# Sequence changes at the interface between a nanobody and a TIGR02444 family protein

The surface covered by the binder is built mostly from helices and has a mixed character. Leucines, alanines and an isoleucine form greasy patches, while arginines, lysines and acidic residues stand around and between them. The target is a bacterial TIGR02444 family protein, and the binder is a nanobody of 118 residues that meets it chiefly through its three CDR loops. Everything below, structures and outcomes alike, is computed; no assay has measured any of it.

Target sequence: MVTVQLPDFALRVHREDGVEQACVLLQDRFGLDVNLMLFAARVGVAGQLTTDTLAVASERVARWHSEIVRPLRAVRRRLKSGPPPAPSPATTELREQLKAVEIRAELIELDELDALVPDSEPVGGDTVARVAEALTMVVRAQSDRPLTSDEDAALATIAAAAAGVGNT

Starting nanobody sequence: QVQLVESGGGLVQPGGSLRLSCVDSRSFLGNAETNWYRQAPGKERELVAALTLSGIANYADSVKGRFTISRDNAKNTVYLQMRDLKPEDTAVYYCNLAFLISDEPLPWGQGTQVTVSS

In silico complex, binder last:
Amino acid sequence: MVTVQLPDFALRVHREDGVEQACVLLQDRFGLDVNLMLFAARVGVAGQLTTDTLAVASERVARWHSEIVRPLRAVRRRLKSGPPPAPSPATTELREQLKAVEIRAELIELDELDALVPDSEPVGGDTVARVAEALTMVVRAQSDRPLTSDEDAALATIAAAAAGVGNT
Amino acid sequence: QVQLVESGGGLVQPGGSLRLSCVDSRSFLGNAETNWYRQAPGKERELVAALTLSGIANYADSVKGRFTISRDNAKNTVYLQMRDLKPEDTAVYYCNLAFLISDEPLPWGQGTQVTVSS
Repeated sequence: MVTVQLPDFALRVHREDGVEQACVLLQDRFGLDVNLMLFAARVGVAGQLTTDTLAVASERVARWHSEIVRPLRAVRRRLKSGPPPAPSPATTELREQLKAVEIRAELIELDELDALVPDSEPVGGDTVARVAEALTMVVRAQSDRPLTSDEDAALATIAAAAAGVGNT
Repeated sequence: QVQLVESGGGLVQPGGSLRLSCVDSRSFLGNAETNWYRQAPGKERELVAALTLSGIANYADSVKGRFTISRDNAKNTVYLQMRDLKPEDTAVYYCNLAFLISDEPLPWGQGTQVTVSS
């Protein structure tokens, strides 16, 4: 199996049909870190995600995500429709610059997570199911409530995309 | 807005070559995966080449060995060099970027037509 760096894996998965929408849904409903989800998927492709691995990864990036990434995203989202003087040509230009900064912050976080991806291990069985279990562990760290059908579909979409990228 | 502009298409005979270009005025290329898609009449849009963030190129089986994707970050440009073109390569070709903002998908550009006919 070719070793794929986490940032390359994450972008390849993220471009697959339906994955952006699935990520937005889970992010908005659970406050999930999409980078942590993609880390979990990457681990699940090549092995079993353990609670210890997830806990270490989550601790490594939690403050960067909450204190840098989420505030940048919030400002970018707010500038779409206000406050005055937004929207205007000048504030739209500012918004595009903030988008570039937000993308950079996401990549810094992925680089931190990439260092925590365990060595590949021999795995058998259904890769899609194994990745779905890994993604569910991330969700369960945030919420115990039963998932709705569209939340389950979002996890399945990401899992299928990740398994497809991992096989190539 | 981020908008990618494709160019370089045209009419060419089988066996010929073309180089497609894609310009990104916002300089996002260094922080994104860069992709070329094509769509033939009556068919779904398909990925033909991808250049990962780290610079690894991947190709659809139908174009391996004939197409080469590359980028020039200083010029904010992605290229698709197409050689040994075949009639089945006839399509509108689109470039696109993948990056980690989920709630703002990039719209497709107009694309550039490639027509391979004898």

Numbering runs sequentially along each chain, so nanobody positions do not follow an antibody scheme. In the starting model, CDR1 places F28 against target residues K99, A100 and I103, and E33 beside L11, R12 and R15. In CDR2, T52, L53 and S54 all hydrogen-bond to target D8. In CDR3, L100 and I101 pack on the helices, while D103 and E104 form salt bridges with basic residues, R76 among them. This design is the first incumbent, and each variant is compared with the incumbent of its moment.

1. The first variant carries N31H in CDR1 and L100T in CDR3. In the incumbent, N31 packs on target L107, and L100 packs on L11, H14, E106 and L110. Introduce N31H and L100T together and what you get is a large predicted decline in binding, so the incumbent stays. Neither new side chain is placed with confidence, so no new contacts can be read. The swap of leucine for smaller, more polar threonine on a greasy patch may contribute, but the pair cannot be separated.

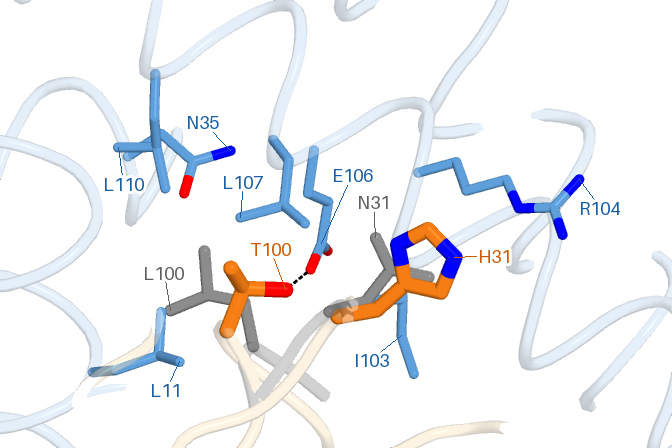
Close-up of N31H and L100T, with the old side chains in gray, the new ones in orange and target residues, including L11, L107 and L110, in blue. Only one of the repeated predictions is pictured each time, with dashes for its possible hydrogen bonds; the text follows the consensus of the predictions, so the two can differ.

2. The next variant combines F28Y in CDR1 with P105T in CDR3. F28 packs on target K99, A100 and I103, whereas P105 only grazes E20. Due to F28Y and P105T, the interaction is predicted to be undermined, and the incumbent is kept. Y28 hydrogen-bonds to E96, including its backbone, and still packs on A100 and I103, but leaves K99. T105 grazes E20 as before. Elsewhere, L100 loses E106 and S102 loses E20. The contacts do not settle the cause; the added hydrogen bonds evidently do not compensate in the model.

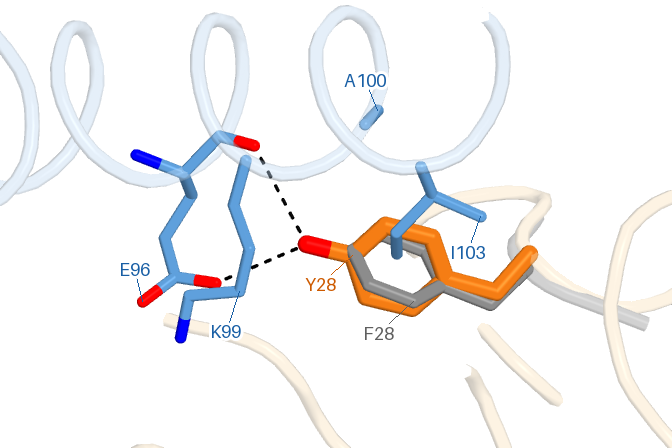
Close-up of F28Y beside target residues E96, K99, A100 and I103.

3. Two CDR1 edits come together here, N31I and E33L. N31 touches only target L107; E33 packs on L11, R12 and R15 and forms a salt bridge with R15. Here is the call for N31I with E33L: predicted binding is up, and both edits enter the incumbent. I31 now packs on A100, I103, R104 and L107. L33 keeps its predecessor's packing but gives up the salt bridge. A plausible reason is the larger apolar surface at position 31, though the pair alone cannot show which edit matters.

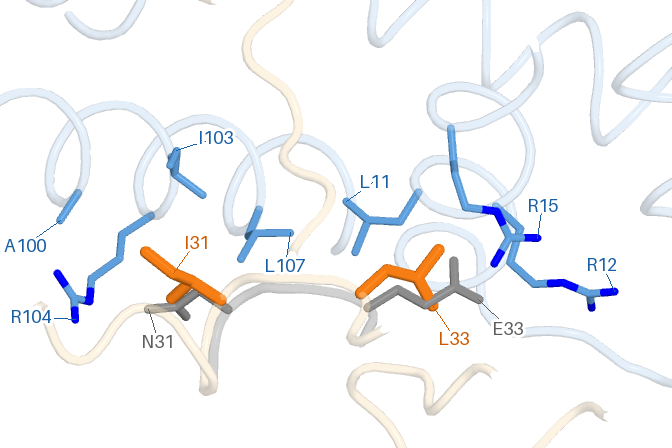
Close-up of N31I and E33L, with target residues L11, R12, R15, A100, I103, R104 and L107.

4. This variant joins L53F in CDR2 to D103S in CDR3. L53 makes a backbone hydrogen bond to target D8 and packs on L11 and L107; D103 forms salt bridges with R76 and R77. The sequence containing L53F and D103S is predicted to bind the target far more loosely, and the incumbent remains. F53 gains packing on P7 but loses the bond to D8. S103 packs on K99 without any salt bridge, and S54 loses its backbone bond to D8. Removing a negative charge that faces two arginines is a likely contributor, although L53F may share the blame.

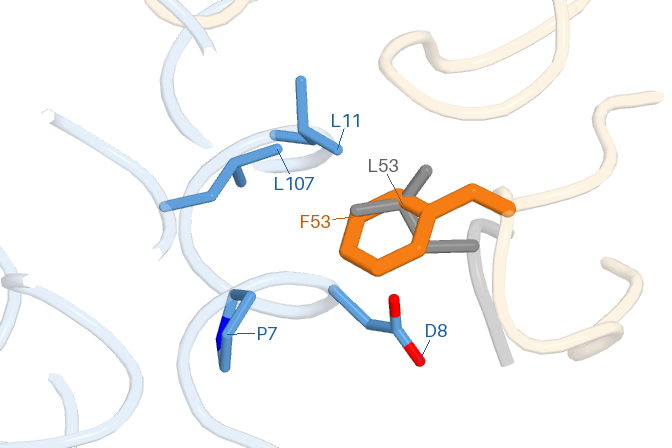
Close-up of L53F, with target residues P7, D8, L11 and L107.

5. Two tyrosines enter CDR3 through L100Y and D103Y. In the incumbent, L100 packs on target A10, L11, E106, L107 and L110, and D103 holds its salt bridges with R76 and R77. The L100Y and D103Y change is predicted to hurt binding badly, so neither edit is carried forward. Y100 reaches H14, L38 and target N35, gaining hydrogen bonds, but leaves L11 and L107. Y103 packs on R76, K99, E102 and I103 and hydrogen-bonds to E102. These new contacts seem not to replace the lost charge pairing and leucine packing.

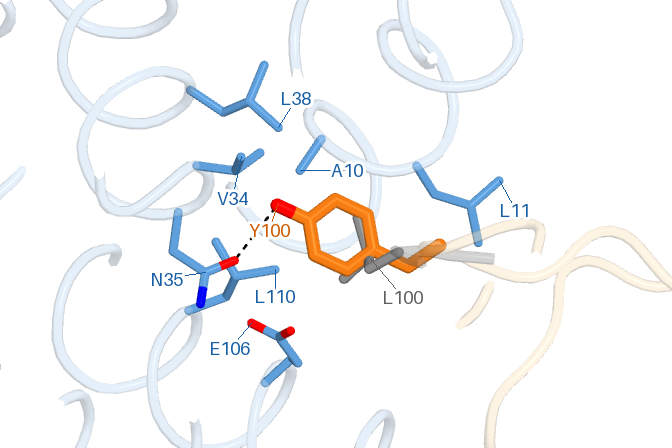
Close-up of L100Y, with target residues A10, L11, N35, L38, E106 and L110.

6. L33E returns glutamate to position 33 in CDR1, alongside N58F in CDR2. L33 packs on target L11, R12 and R15, and N58 only skims R12. Consider L33E and N58F. Relative to the incumbent, the predicted affinity of this binder for the target is neither raised nor lowered to any clear degree, and the incumbent is retained. E33 regains the salt bridge with R15 while losing its packing there, and F58 packs on R12. The binder's own N35 loses a hydrogen bond to R15. Gains and losses plausibly offset one another.

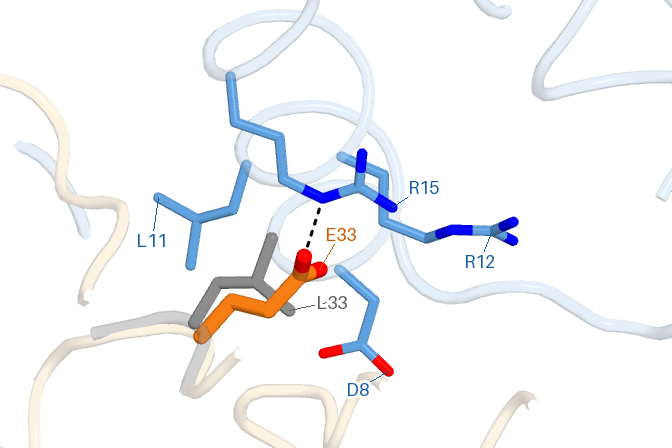
Close-up of L33E, with target residues D8, L11, R12 and R15.

7. The variant tested here has L33S in CDR1 and T52K in CDR2. L33 packs on target L11, R12 and R15; T52 packs on D8 and R12 and hydrogen-bonds to D8. Introduce L33S and T52K and what you get is a large predicted decline in binding; the incumbent is unchanged. S33 touches only L11. K52 still packs on D8, but loses the hydrogen bond and brings its positive charge close to that of R12. Lost packing at 33 and like-charge repulsion at 52 are both reasonable suspects.

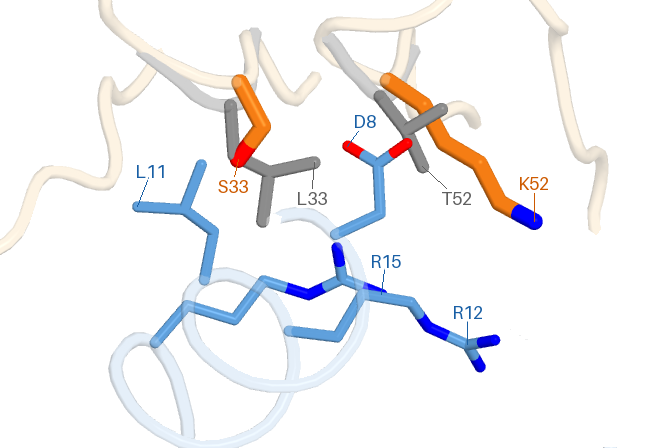
Close-up of L33S and T52K, with target residues D8, L11, R12 and R15.

8. F28I in CDR1 is paired with S54R in CDR2. F28 covers target K99, A100 and I103, and S54 hydrogen-bonds to D8, partly through its backbone. Due to F28I and S54R, the interaction is predicted to be undermined, and the incumbent stands. I28 keeps only I103. R54 merely brushes Q5 and has no bond to D8; T52 loses its bond to D8 too, and L53 leaves L107. The smaller side chain at 28 and the lost hydrogen bonding around D8 may both contribute.

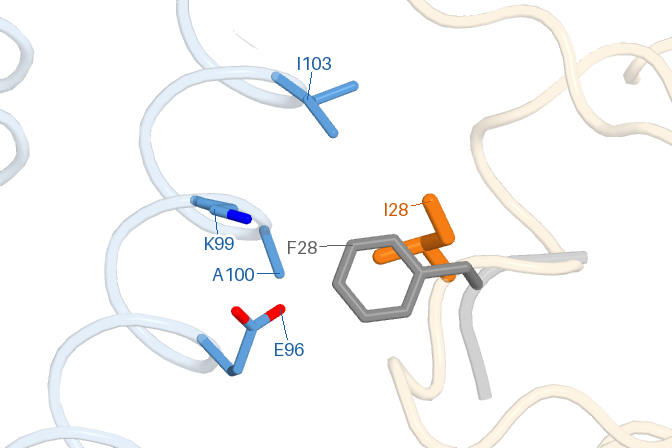
Close-up of F28I, with target residues E96, K99, A100 and I103.

9. Two isoleucines are trimmed by I31V in CDR1 and I56V in CDR2. I31 packs on target A100, I103, R104 and L107, while I56 lies at the edge near D8. Here is the call for I31V with I56V: predicted binding is down, and the incumbent keeps both isoleucines. V31 holds I103, R104 and L107 but loses A100. V56 makes no steady contact. L100 also gives up L110 while picking up H14. The shorter side chain at 31 probably fills its site less well.

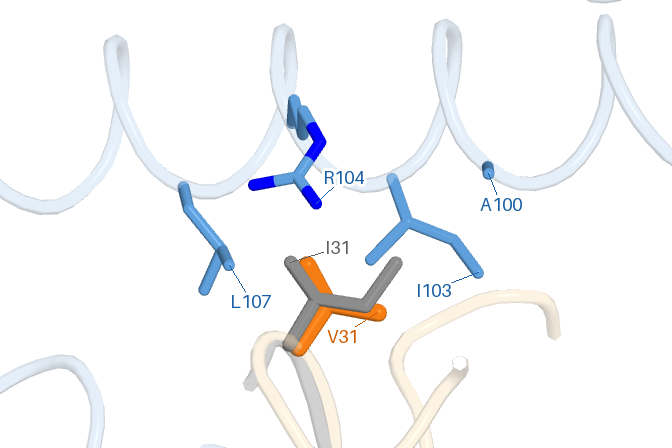
Close-up of I31V, with target residues A100, I103, R104 and L107.

10. L100T appears again, now with D103G, also in CDR3. L100 packs on target A10, L11, E106, L107 and L110, and D103 forms salt bridges with R76 and R77. The sequence containing L100T and D103G is predicted to bind the target far more loosely, leaving the incumbent in place. Neither new residue has a confident placement, so their contacts remain unknown. The variant removes a large apolar side chain and a negative charge at once, and either loss could weaken the interface.

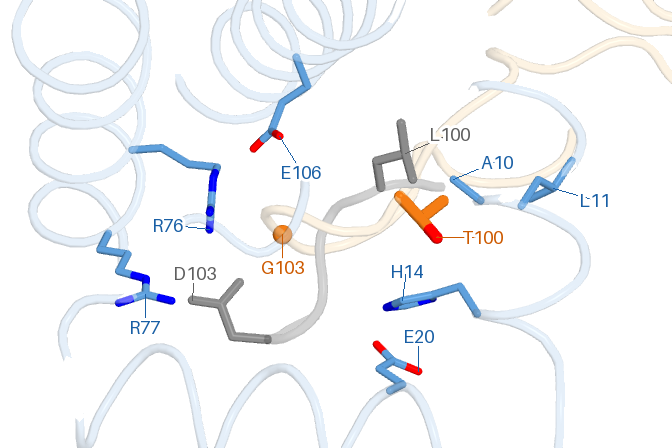
Close-up of L100T and D103G, with target residues A10, L11, H14, R76, R77 and E106.

11. The neighboring CDR3 edits S102T and D103S are made together. S102 hydrogen-bonds to target H14 and packs on E20; D103 pairs with R76 and R77. The S102T and D103S change is predicted to hurt binding, and the incumbent survives. T102 only skirts E20 and R76, and S103 makes a backbone hydrogen bond to E20. F28 also loses K99 and I103. Losing the aspartate's charge is again a likely factor, though S102T removes a hydrogen bond of its own.

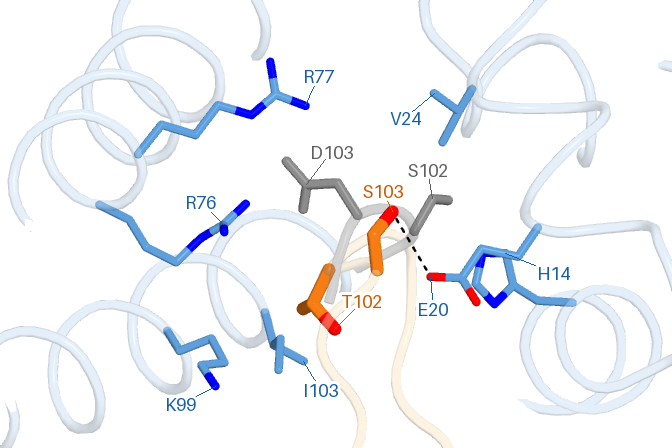
Close-up of S102T and D103S, with target residues H14, E20, R76, R77 and K99.

12. I31T in CDR1 is combined with A50I in CDR2. I31 packs on target A100, I103, R104 and L107, and A50 sits at the margin of R15. Consider I31T and A50I. Relative to the incumbent, the predicted affinity of this binder for the target is lowered, so both edits are dropped. T31, like valine before it, loses A100 and keeps the other three. I50 comes no closer to R15 than alanine does, although Y37 and L47 gain contacts there and A98 loses its own. The smaller side chain at 31 is a fair partial explanation.

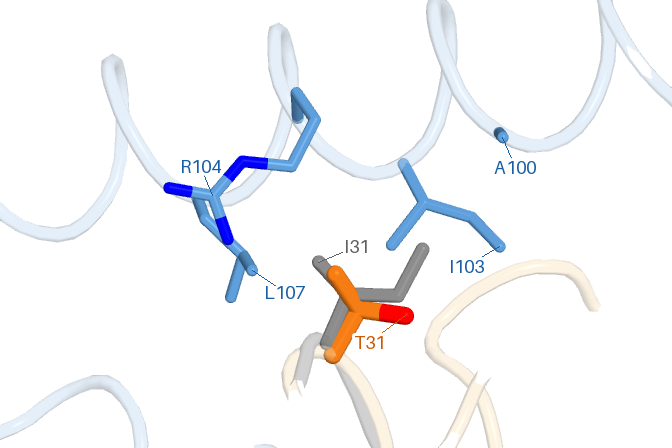
Close-up of I31T, with target residues A100, I103, R104 and L107.

13. Tyrosine is placed at two sites by L33Y in CDR1 and I101Y in CDR3. L33 packs on target L11, R12 and R15; I101 packs on R76, K99, E102 and I103. Introduce L33Y and I101Y and what you get is a large predicted decline in binding, and the incumbent is kept. Y33 touches the same three residues as leucine. Y101 abandons its former neighbors for V34, N35, L38 and E106 of the target, while T52, S54 and S102 each lose a hydrogen bond. The bulkier, more polar ring at 101 probably does not fit the isoleucine's site.

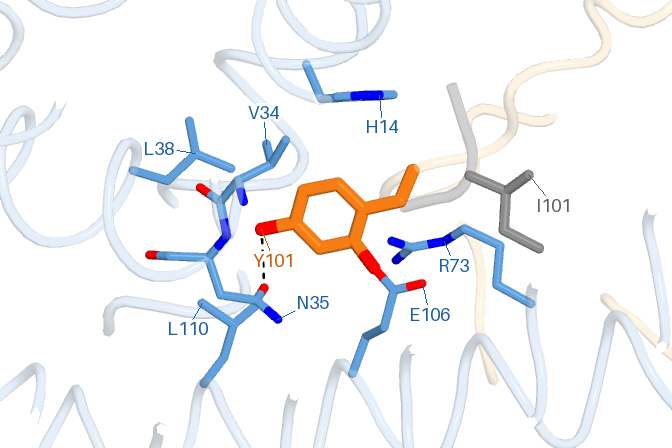
Close-up of I101Y, with target residues H14, V34, N35, L38, E106 and L110.

14. Two adjacent CDR3 edits, A98V and F99Y, make up this variant. A98 packs on target R15; F99 packs on I103 and makes a backbone hydrogen bond to H14. Due to A98V and F99Y, the interaction is predicted to be reinforced, and both edits join the incumbent. V98 packs on H14 as well as R15. Y99 keeps I103 but loses the backbone bond. The larger apolar side chain at 98 may help by covering more of the target, but the two edits are not separated.

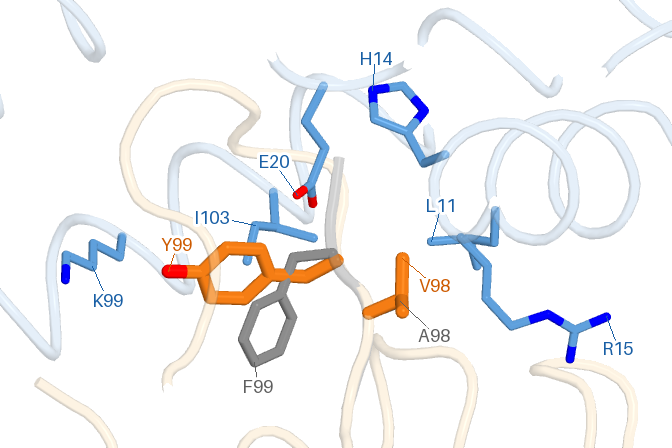
Close-up of A98V and F99Y, with target residues H14, R15, K99 and I103.

15. S54K in CDR2 is joined by P105Y in CDR3. S54 holds target D8 through its hydrogen bonds, and P105 lies at the fringe near E20. Here is the call for S54K with P105Y: predicted binding is down, and the incumbent is untouched. K54 hydrogen-bonds to Q5 instead of D8, T52 loses its own bond to D8, and L53 leaves L107. Y105 finds no steady partner. A long side chain at 54 appears to cost the compact hydrogen bonding at D8, as arginine did.

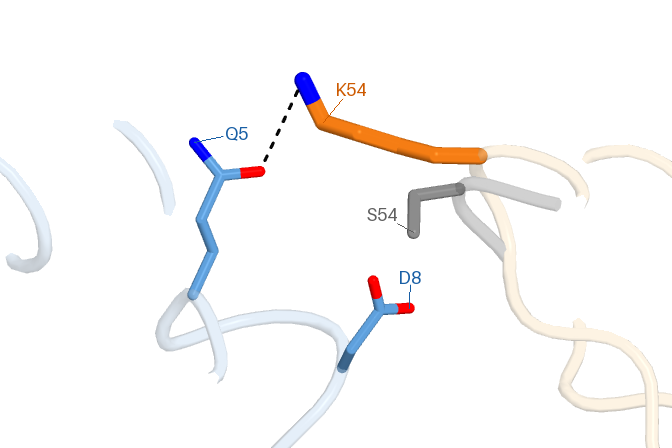
Close-up of S54K, with target residues Q5 and D8.

16. Y99I and L100W alter neighboring CDR3 positions. Y99 packs on target I103, and L100 packs on L11, E106, L107 and L110. The sequence containing Y99I and L100W is predicted to bind the target more loosely, so the incumbent holds. I99 still packs on I103. W100 spreads over A10, L11, H14, V34, L38, E106 and L110 and hydrogen-bonds to target N35, but it leaves L107, and S102 loses both H14 and E20. The bulk of tryptophan may disturb the neighboring loop despite its many contacts.

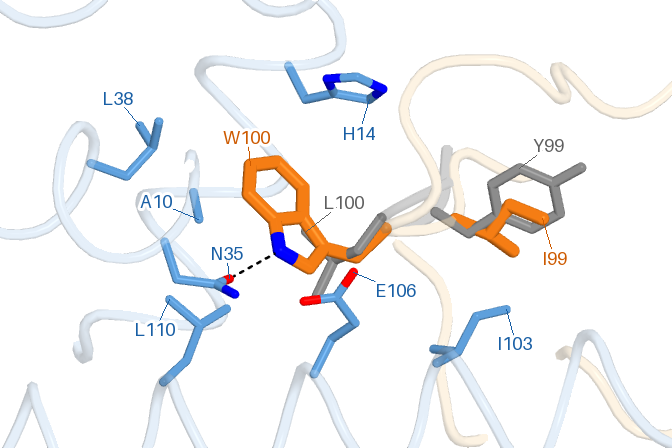
Close-up of Y99I and L100W, with target residues A10, H14, N35, L38, I103, E106 and L110.

The best design is therefore the one carrying N31I, E33L, A98V and F99Y, predicted to bind far better than the starting nanobody.

Final nanobody sequence: QVQLVESGGGLVQPGGSLRLSCVDSRSFLGIALTNWYRQAPGKERELVAALTLSGIANYADSVKGRFTISRDNAKNTVYLQMRDLKPEDTAVYYCNLVYLISDEPLPWGQGTQVTVSS

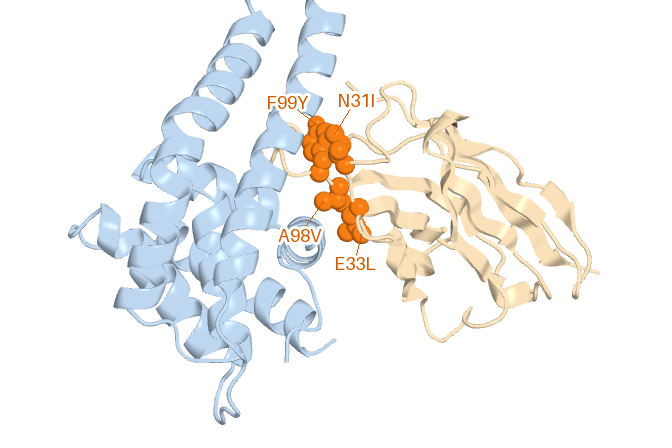
The whole final complex, with the target in pale blue, the binder in pale orange and the side chains that differ from the start as orange spheres.

Taken together, the predictions favor a binder that matches the target's mixture of greasy and charged surface. At binder position 31, isoleucine suits the patch formed by A100, I103, R104 and L107; the variants with valine or threonine there lose A100 and fare worse, each with a second edit present. Position 33 is more tolerant: leucine and glutamate come out level, while the serine and tyrosine variants fall well behind in company with other edits. Phenylalanine at 28 is favored over tyrosine or isoleucine, with the same caution.

In CDR3, leucine at 100 is the safest choice against L11, L107 and L110. Threonine, tyrosine and tryptophan all accompany losses, even where the aromatic rings gain contacts. Isoleucine at 101 and valine at 98 also look suitable, on thinner evidence. Aspartate at 103 faces R76 and R77, and every variant that replaces it is predicted to be weaker, so a negative charge is advisable there. In CDR2, small residues at 52 and 54 let the loop hydrogen-bond to D8; long, positively charged replacements are best avoided. More broadly, added contacts or hydrogen bonds are a poor guide when they displace an arrangement that already fits.